Q: The target is the ECF subfamily RNA polymerase sigma-24 factor from Actinomycetes.

Target sequence: MHFEEFARAELPGSVRFAAVLTGDRELAQDVVQDALVRAHQQWRRVAAADRPELYLRKMVVNGYLSWRRRWYQRSVQATPDVTTFAEAATPDHADRIVDADRLARLLGALSRAQRAAIVLRFYEDLDDSEIAEVLGCAVGTVRSHISRGLGALRVQIADGKQVAC

Starting minibinder: SKEEAKAALMFTVREYARFARKIFEAIAENEGNDKKTPEEKKQDLKKQLRKLLKAIFKRDDIVKAKGDEDLADEIEDFMEELVNEI

Modelled complex:
Amino acid sequence: MHFEEFARAELPGSVRFAAVLTGDRELAQDVVQDALVRAHQQWRRVAAADRPELYLRKMVVNGYLSWRRRWYQRSVQATPDVTTFAEAATPDHADRIVDADRLARLLGALSRAQRAAIVLRFYEDLDDSEIAEVLGCAVGTVRSHISRGLGALRVQIADGKQVAC
Amino acid sequence: SKEEAKAALMFTVREYARFARKIFEAIAENEGNDKKTPEEKKQDLKKQLRKLLKAIFKRDDIVKAKGDEDLADEIEDFMEELVNEI
């Protein structure tokens, strides 16, 4: 499989996943673009993986967990050929109708690691061992992130208000 | 095309709605020894999920953006089916 075919196939799902993960539409596009640049640079390794799509998810999550605006700008300029895929991934009007801000407020009480674990579990339907692989941590740590994340979400939902004091 | 855009929207709606439902079900399973009856818990969960889904998929925004009341009806029908499966 060529990188262009893989990127085209994975791009829409990656942008939707990143939008849920980050809670920020512009950041989601930036994180996915960076992940695709890295996947292109490491294509032989990504293509040889048992689960190339999971490898790409790992790159997206790692970008989210370590995101810095200055670092991102340098990464985006490294591979001009990837620009065509970013243009194809430009969100349509569907993203504006689905208000990611409301979903982001639901997830706003979570640490980045808790949020990543919750999204990987309930949006991507990954099991504990798959999430552990993506996050680079022990399965027990995954379980802790999910348990504490669900606890924080329960408080957020039971309050019935935006968090404001 | 219009049909492709509608299909993409419905795919996104289904994914986000199922995600929200799974979170709410997991929270409900972790509540433990609540004094509420099973029916009261079920109705509370349905109410909270319906509220969240309506906030995510506002009918007025769909009609304004797409000019398509049938699409808005289809999205609302899916959301209600999802809630009633609880």
């Amino acid at each position: 499989m060529h990188f262009e075919e893989f990127a085209r196939a994975e791009l829409p799902g990656s942008v939707r996943f990143a939008a849920v993960l980050t809670g920020d539409r512009e950041l989601a596009q930036d994180v996915v673009q960076d992940a695709l640049v890295r996947a292109h640079q490491q294509w032989r390794r990504v293509a040889a993986a048992d689960r190339p799509e999971l490898y790409l998810r790992k790159m997206v999550v790692n970008g989210y967990l370590s995101w810095r605006r200055r670092w991102y700008q340098r990464s985006v300029q490294a591979t001009p050929d990837v620009t065509t895929f970013a243009e194809a991934a430009t969100p349509d009007h569907a993203d504006r109708i689905v208000d990611a801000d409301r979903l982001a407020r639901l997830l706003g009480a979570l640490s980045r690691a808790q949020r990543a674990a919750i999204v990987l579990r309930f949006y991507e339907d990954l099991d504990d061992s798959e999430i552990a692989e993506v996050l680079g941590c022990a399965v027990g740590t995954v379980r802790s992130h999910i348990s504490r994340g669900l606890g924080a979400l329960r408080v957020q939902i039971a309050d019935g208000k935006q968090v404001a004091c | 095309s219009k049909e492709e855009a509608k299909a993409a929207l419905m795919f996104t709606v289904r994914e986000y709605a199922r995600f929200a439902r799974k979170i709410f079900e997991a929270i409900a399973e972790n509540e433990g020894n609540d004094k509420k009856t099973p029916e009261e818990k079920k109705q509370d969960l349905k109410k909270q999920l319906r509220k969240l889904l309506k906030a995510i998929f506002k009918r007025d925004d769909i009609v304004k953006a797409k000019g398509d009341e049938d699409l808005a009806d289809e999205i609302e029908d899916f959301m209600e089916e999802l809630v009633n499966e609880i």

A: All structures and effects on binding here are computed, not measured, and reflect how a structure prediction model judges the interface.

Q: What does I27->M + D61->V do? Binder I27, in helix 1, touches target L153 and R154, while binder D61, in helix 3, grazes target I97.

A: Predicted binding is about the same, so the starting design remains the template. The longer methionine adds target L150 and I157, and the valine meets target R96, without evident benefit.

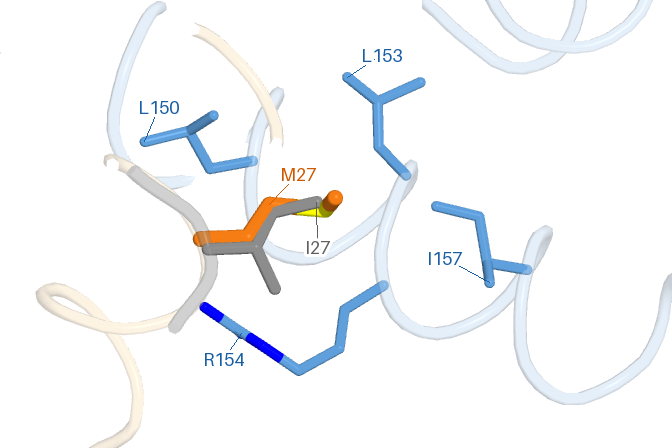
I27->M beside target L150, L153, R154 and I157, with the old side chain gray, the new one orange and target residues blue. These views use one predicted model apiece and draw its polar contacts as dashes; the text goes by what most predictions agree on, which may be fewer bonds.

Q: And S1->G + I27->M? Binder S1, at the chain's tip, has no lasting target contact.

A: The design ranks level with the template. The glycine stays free, and the methionine adds target I157 and a backbone hydrogen bond to target R154.

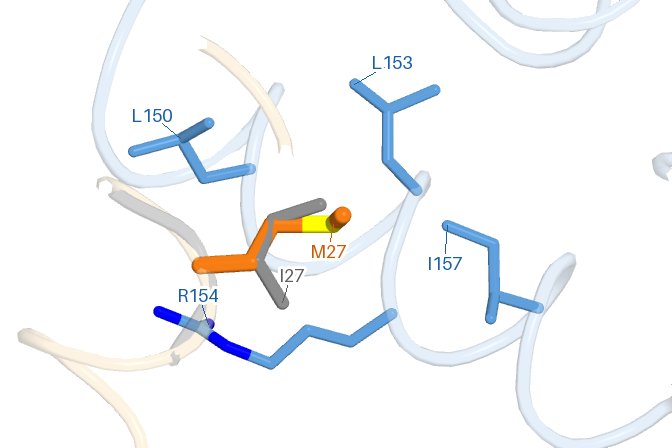
I27->M with target L150, L153, R154 and I157.

Q: What about I27->M alone, beside target L153 and R154?

A: Predicted binding is again essentially unchanged. The methionine reaches target I157 and makes the same hydrogen bond, but isoleucine apparently serves this patch equally well, and it stays.

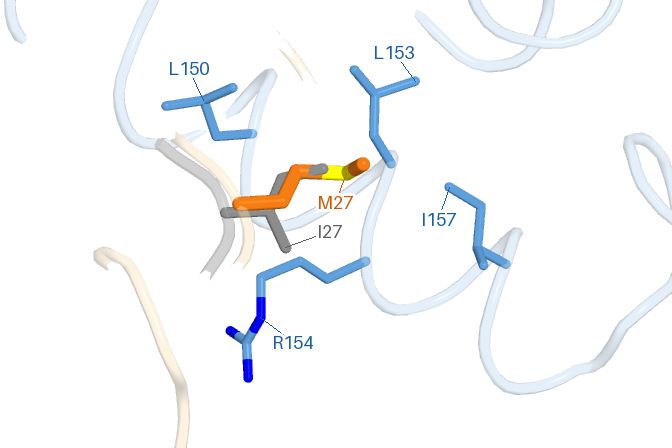
I27->M near target L150, L153, R154 and I157.

Q: How does A20->L + N30->Q fare? In binder helix 1, A20 has no stable contact, and N30 only brushes target L150 and R154.

A: The pair is predicted to strengthen binding, and this becomes the template. The leucine lightly touches target L103 and L106. The glutamine rests on target L150 and hydrogen-bonds to the backbone of target S147. Longer side chains probably bridge gaps to the target, though neither change can be credited alone.

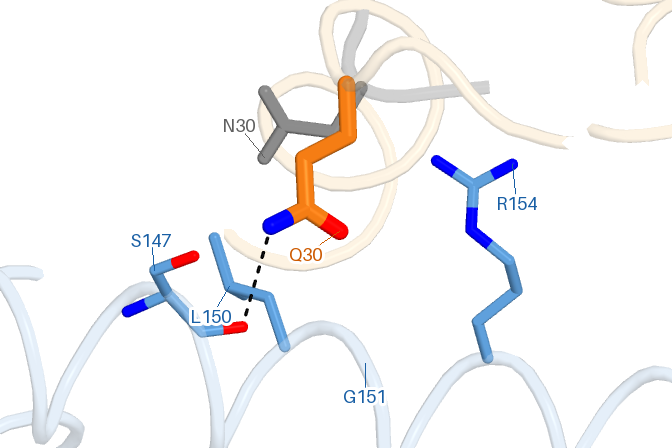
N30->Q with target S147, L150, G151 and R154.

Q: What happens with F19->R + I23->V? Binder F19 sits among target V20, L107, I118, V119, F122 and Y123, and binder I23 touches target I118, F122 and L153.

A: Predicted binding is far weaker. The binder cannot be placed reliably, so its new contacts are unknown. Burying a charge among hydrophobic side chains is a likely cause, though the shorter valine may contribute.

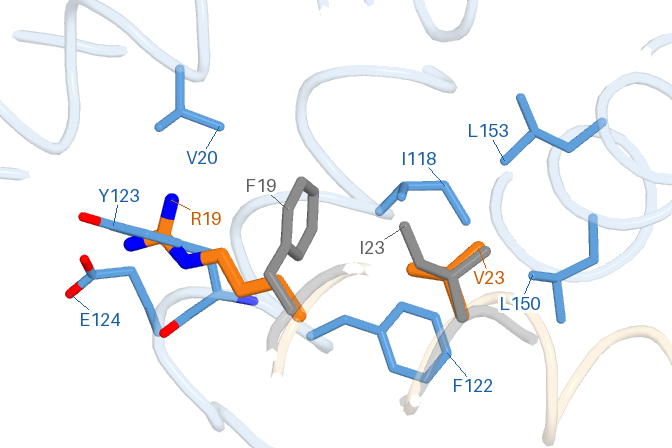
F19->R + I23->V laid onto the template's pose, near target V20, I118, F122, Y123 and L153.

Q: And L20->M + K22->V? Binder L20 grazes target L103 and L106, while binder K22 lies against target F122 and forms a salt bridge with target D125.

A: This design ranks lower. The methionine engages both leucines more fully, and the valine keeps target F122 but cannot make the salt bridge. That loss may matter, as may a lost backbone hydrogen bond between binder I56 and target D99.

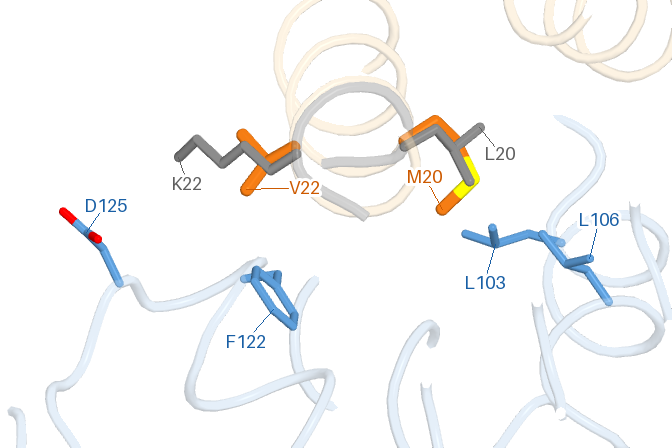
L20->M + K22->V with target L103, L106, F122 and D125.

Q: What does F24->L do? This helix 1 phenylalanine touches target I157.

A: It is predicted to stabilize the complex and joins the template. The leucine keeps that contact while the binder shifts. Binder E31 gains a salt bridge with target R154, binder F19 reaches target L103, and binder L52 meets target I157. Some contacts go, including binder E15's hydrogen bond to target Y123. The smaller side chain may let the helix settle better.

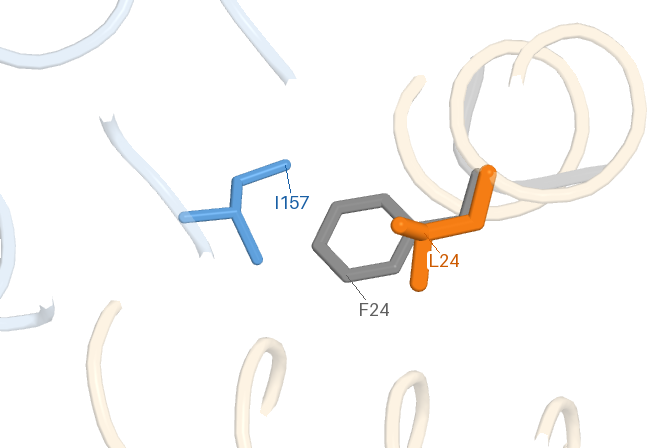
F24->L beside target I157.

Q: How about F19->W + K22->W? Binder F19 fills the hydrophobic pocket around target V119, and binder K22 contacts target F122 and D125.

A: The pair is predicted to weaken binding greatly. Binder W19 loses target L103, I118 and V119, while binder W22 keeps target F122 without the salt bridge. Tryptophan may fit the pocket poorly, with the lost charge adding to the cost.

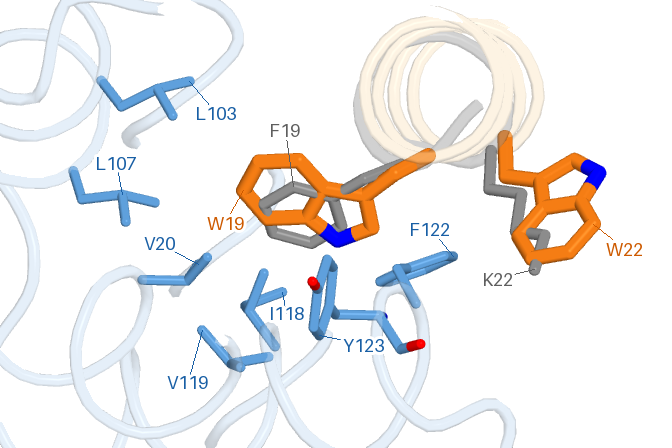
F19->W + K22->W among target V20, L103, L107, I118, V119, F122 and Y123.

Q: And F19->W + I23->V, where both old residues touch target I118 and F122?

A: Predicted binding is weaker. The tryptophan misses target I118 and V119, and the valine retains only target F122. Shrinking the neighbor apparently does not let the larger ring seat as phenylalanine does.

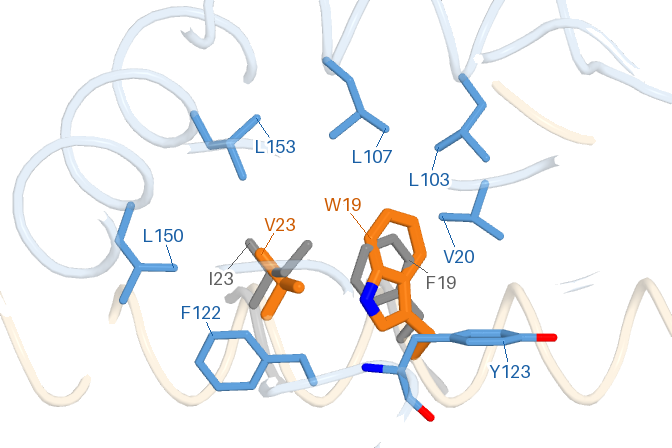
F19->W + I23->V with target V20, L103, L107, F122, Y123, L150 and L153.

Q: What comes of A8->E + K58->N? Binder A8, in helix 1, has no regular partner, and binder K58, in a loop, touches target R102.

A: The ranking hardly moves, and the template stays. The glutamate just reaches target R16 and the asparagine skims target R102, probably too lightly to matter.

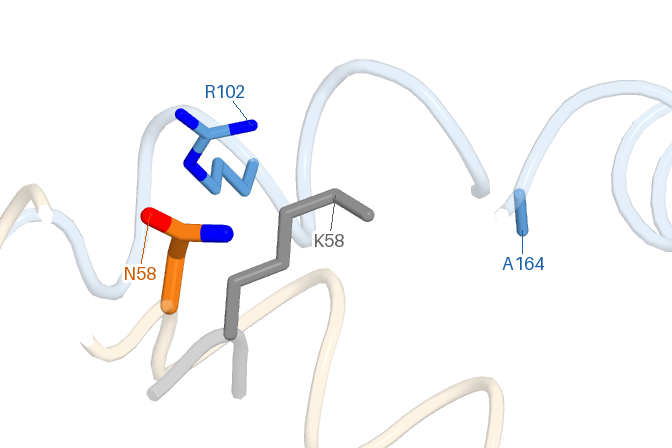
K58->N near target R102 and A164.

Q: And A8->Q + I62->Y? In the template, neither binder A8 nor I62, in helix 3, consistently touches the target.

A: Predicted binding stays about level. Neither new side chain finds a lasting partner, which likely explains it.

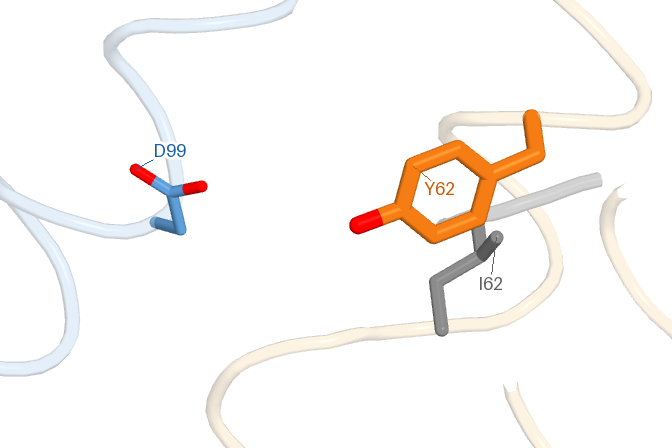
I62->Y near target D99.

Q: What about Y16->F + F19->V? Binder Y16 touches target V20, A100, L103 and Y123, next to the pocket holding binder F19.

A: The changes are predicted to destabilize the complex severely. Binder F16 keeps only target L103, and binder V19 only target F122 and Y123. Valine probably leaves the pocket underfilled, although its effect cannot be separated from losing the tyrosine hydroxyl.

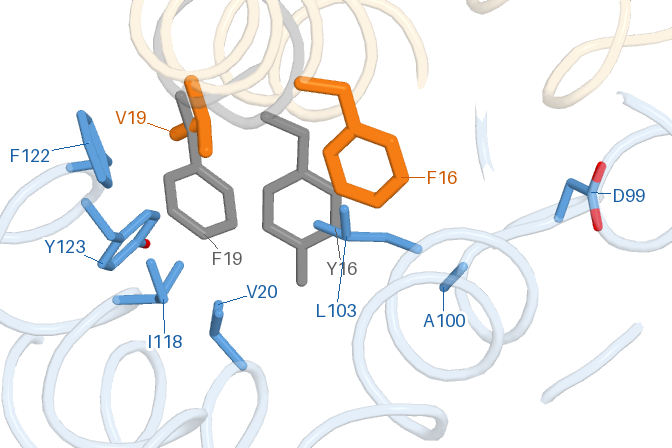
Y16->F + F19->V with target V20, A100, L103, I118, F122 and Y123.

Q: How does I56->V fare? Binder I56, in helix 2, rests against target R102 and V163.

A: It ranks alongside the template. The valine touches target L103 instead, suggesting that this spot can accommodate a smaller hydrophobic residue.

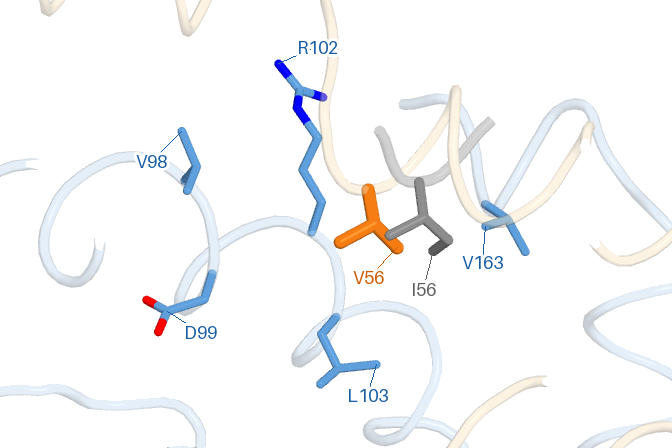
I56->V with target V98, D99, R102, L103 and V163.

Q: And F11->W + F19->W? Binder F11 lies against target R16, and binder F19's partners include target L107, I118 and V119.

A: This design ranks far lower. Binder W11 keeps target R16, but binder W19 loses those pocket partners, and binder Y16 loses target V20 and Y123. Poor fit at position 19 is again plausible, though a cost at 11 cannot be excluded.

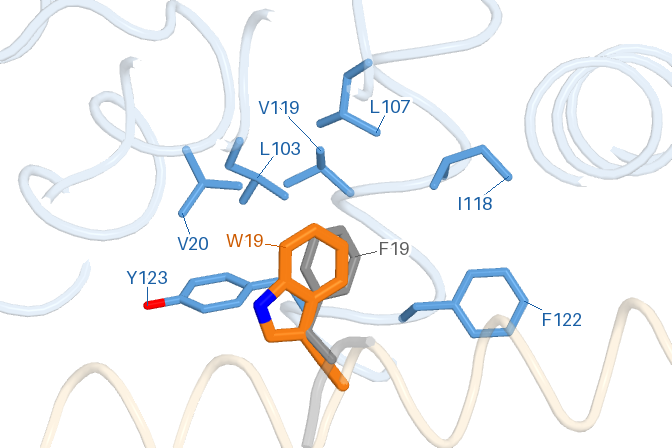
F19->W among target V20, L103, L107, I118, V119, F122 and Y123.

Q: What does Y16->H + A26->G do? Binder Y16 contacts target V20, A100, L103 and Y123, and binder A26 contacts target F122 and L150.

A: Predicted binding is much the same, and the template stands. The histidine retains target V20 and L103, while the glycine only grazes target L150. A smaller ring may suffice at 16, but the contacts do not explain why glycine is tolerated.

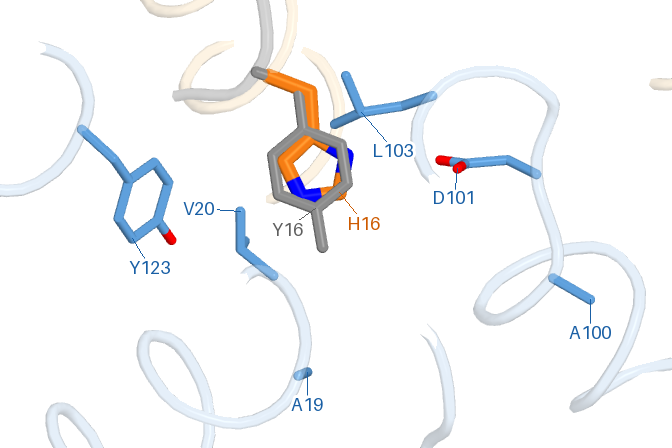
Y16->H with target A19, V20, A100, D101, L103 and Y123.

Q: And A8->E + L9->I? Binder A8 has no persistent contact, and binder L9 brushes target D99.

A: There is no clear difference in predicted binding. Both new side chains touch target R96, but this edge of the interface seems to contribute little.

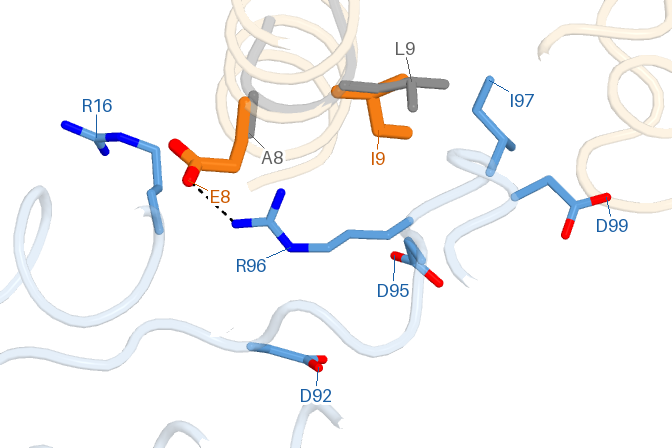
A8->E + L9->I near target R16, D95, R96, I97 and D99.

Q: Which design is best overall?

A: The template carrying A20->L + F24->L + N30->Q. Its predicted binding is far stronger than the starting design's, and its interface is modelled with confidence.

Final sequence: SKEEAKAALMFTVREYARFLRKILEAIAEQEGNDKKTPEEKKQDLKKQLRKLLKAIFKRDDIVKAKGDEDLADEIEDFMEELVNEI

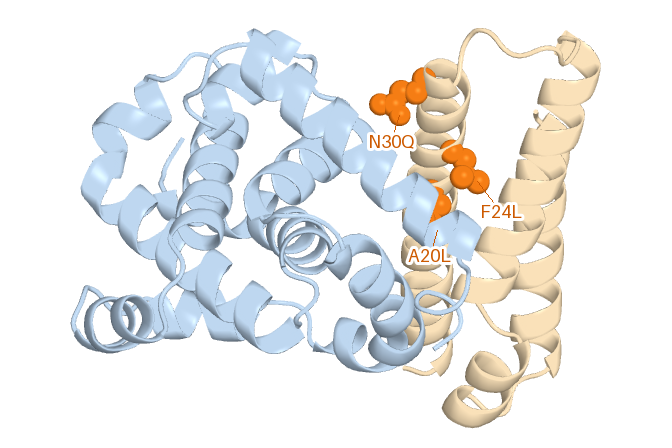
The whole final complex, with the target pale blue, the binder pale orange and side chains that differ from the start as orange spheres.

Q: What does this target want from a binder?

A: The predictions favor a hydrophobic face on binder helix 1, centered on F19 in the pocket of target V20, L103, L107, I118, V119, F122 and Y123. Binder Y16, L20, I23 and I27 extend that face, and leucine is preferred to phenylalanine at 24, against target I157. Histidine at binder position 16 and methionine at 27 are tolerated.

Around this face, the favored design has long polar side chains: binder K22 pairs with target D125, binder E31 pairs with target R154, and binder Q30 hydrogen-bonds to target S147. The support for binder L20 and Q30 comes only as a pair.

The predictions argue against a charged, smaller or bulkier residue at binder position 19, and against removing the lysine at 22, although each such design also carries a second change. The changes tried at binder positions 1, 8, 9, 56, 58, 61 and 62 bring no predicted gain, even where they add contacts.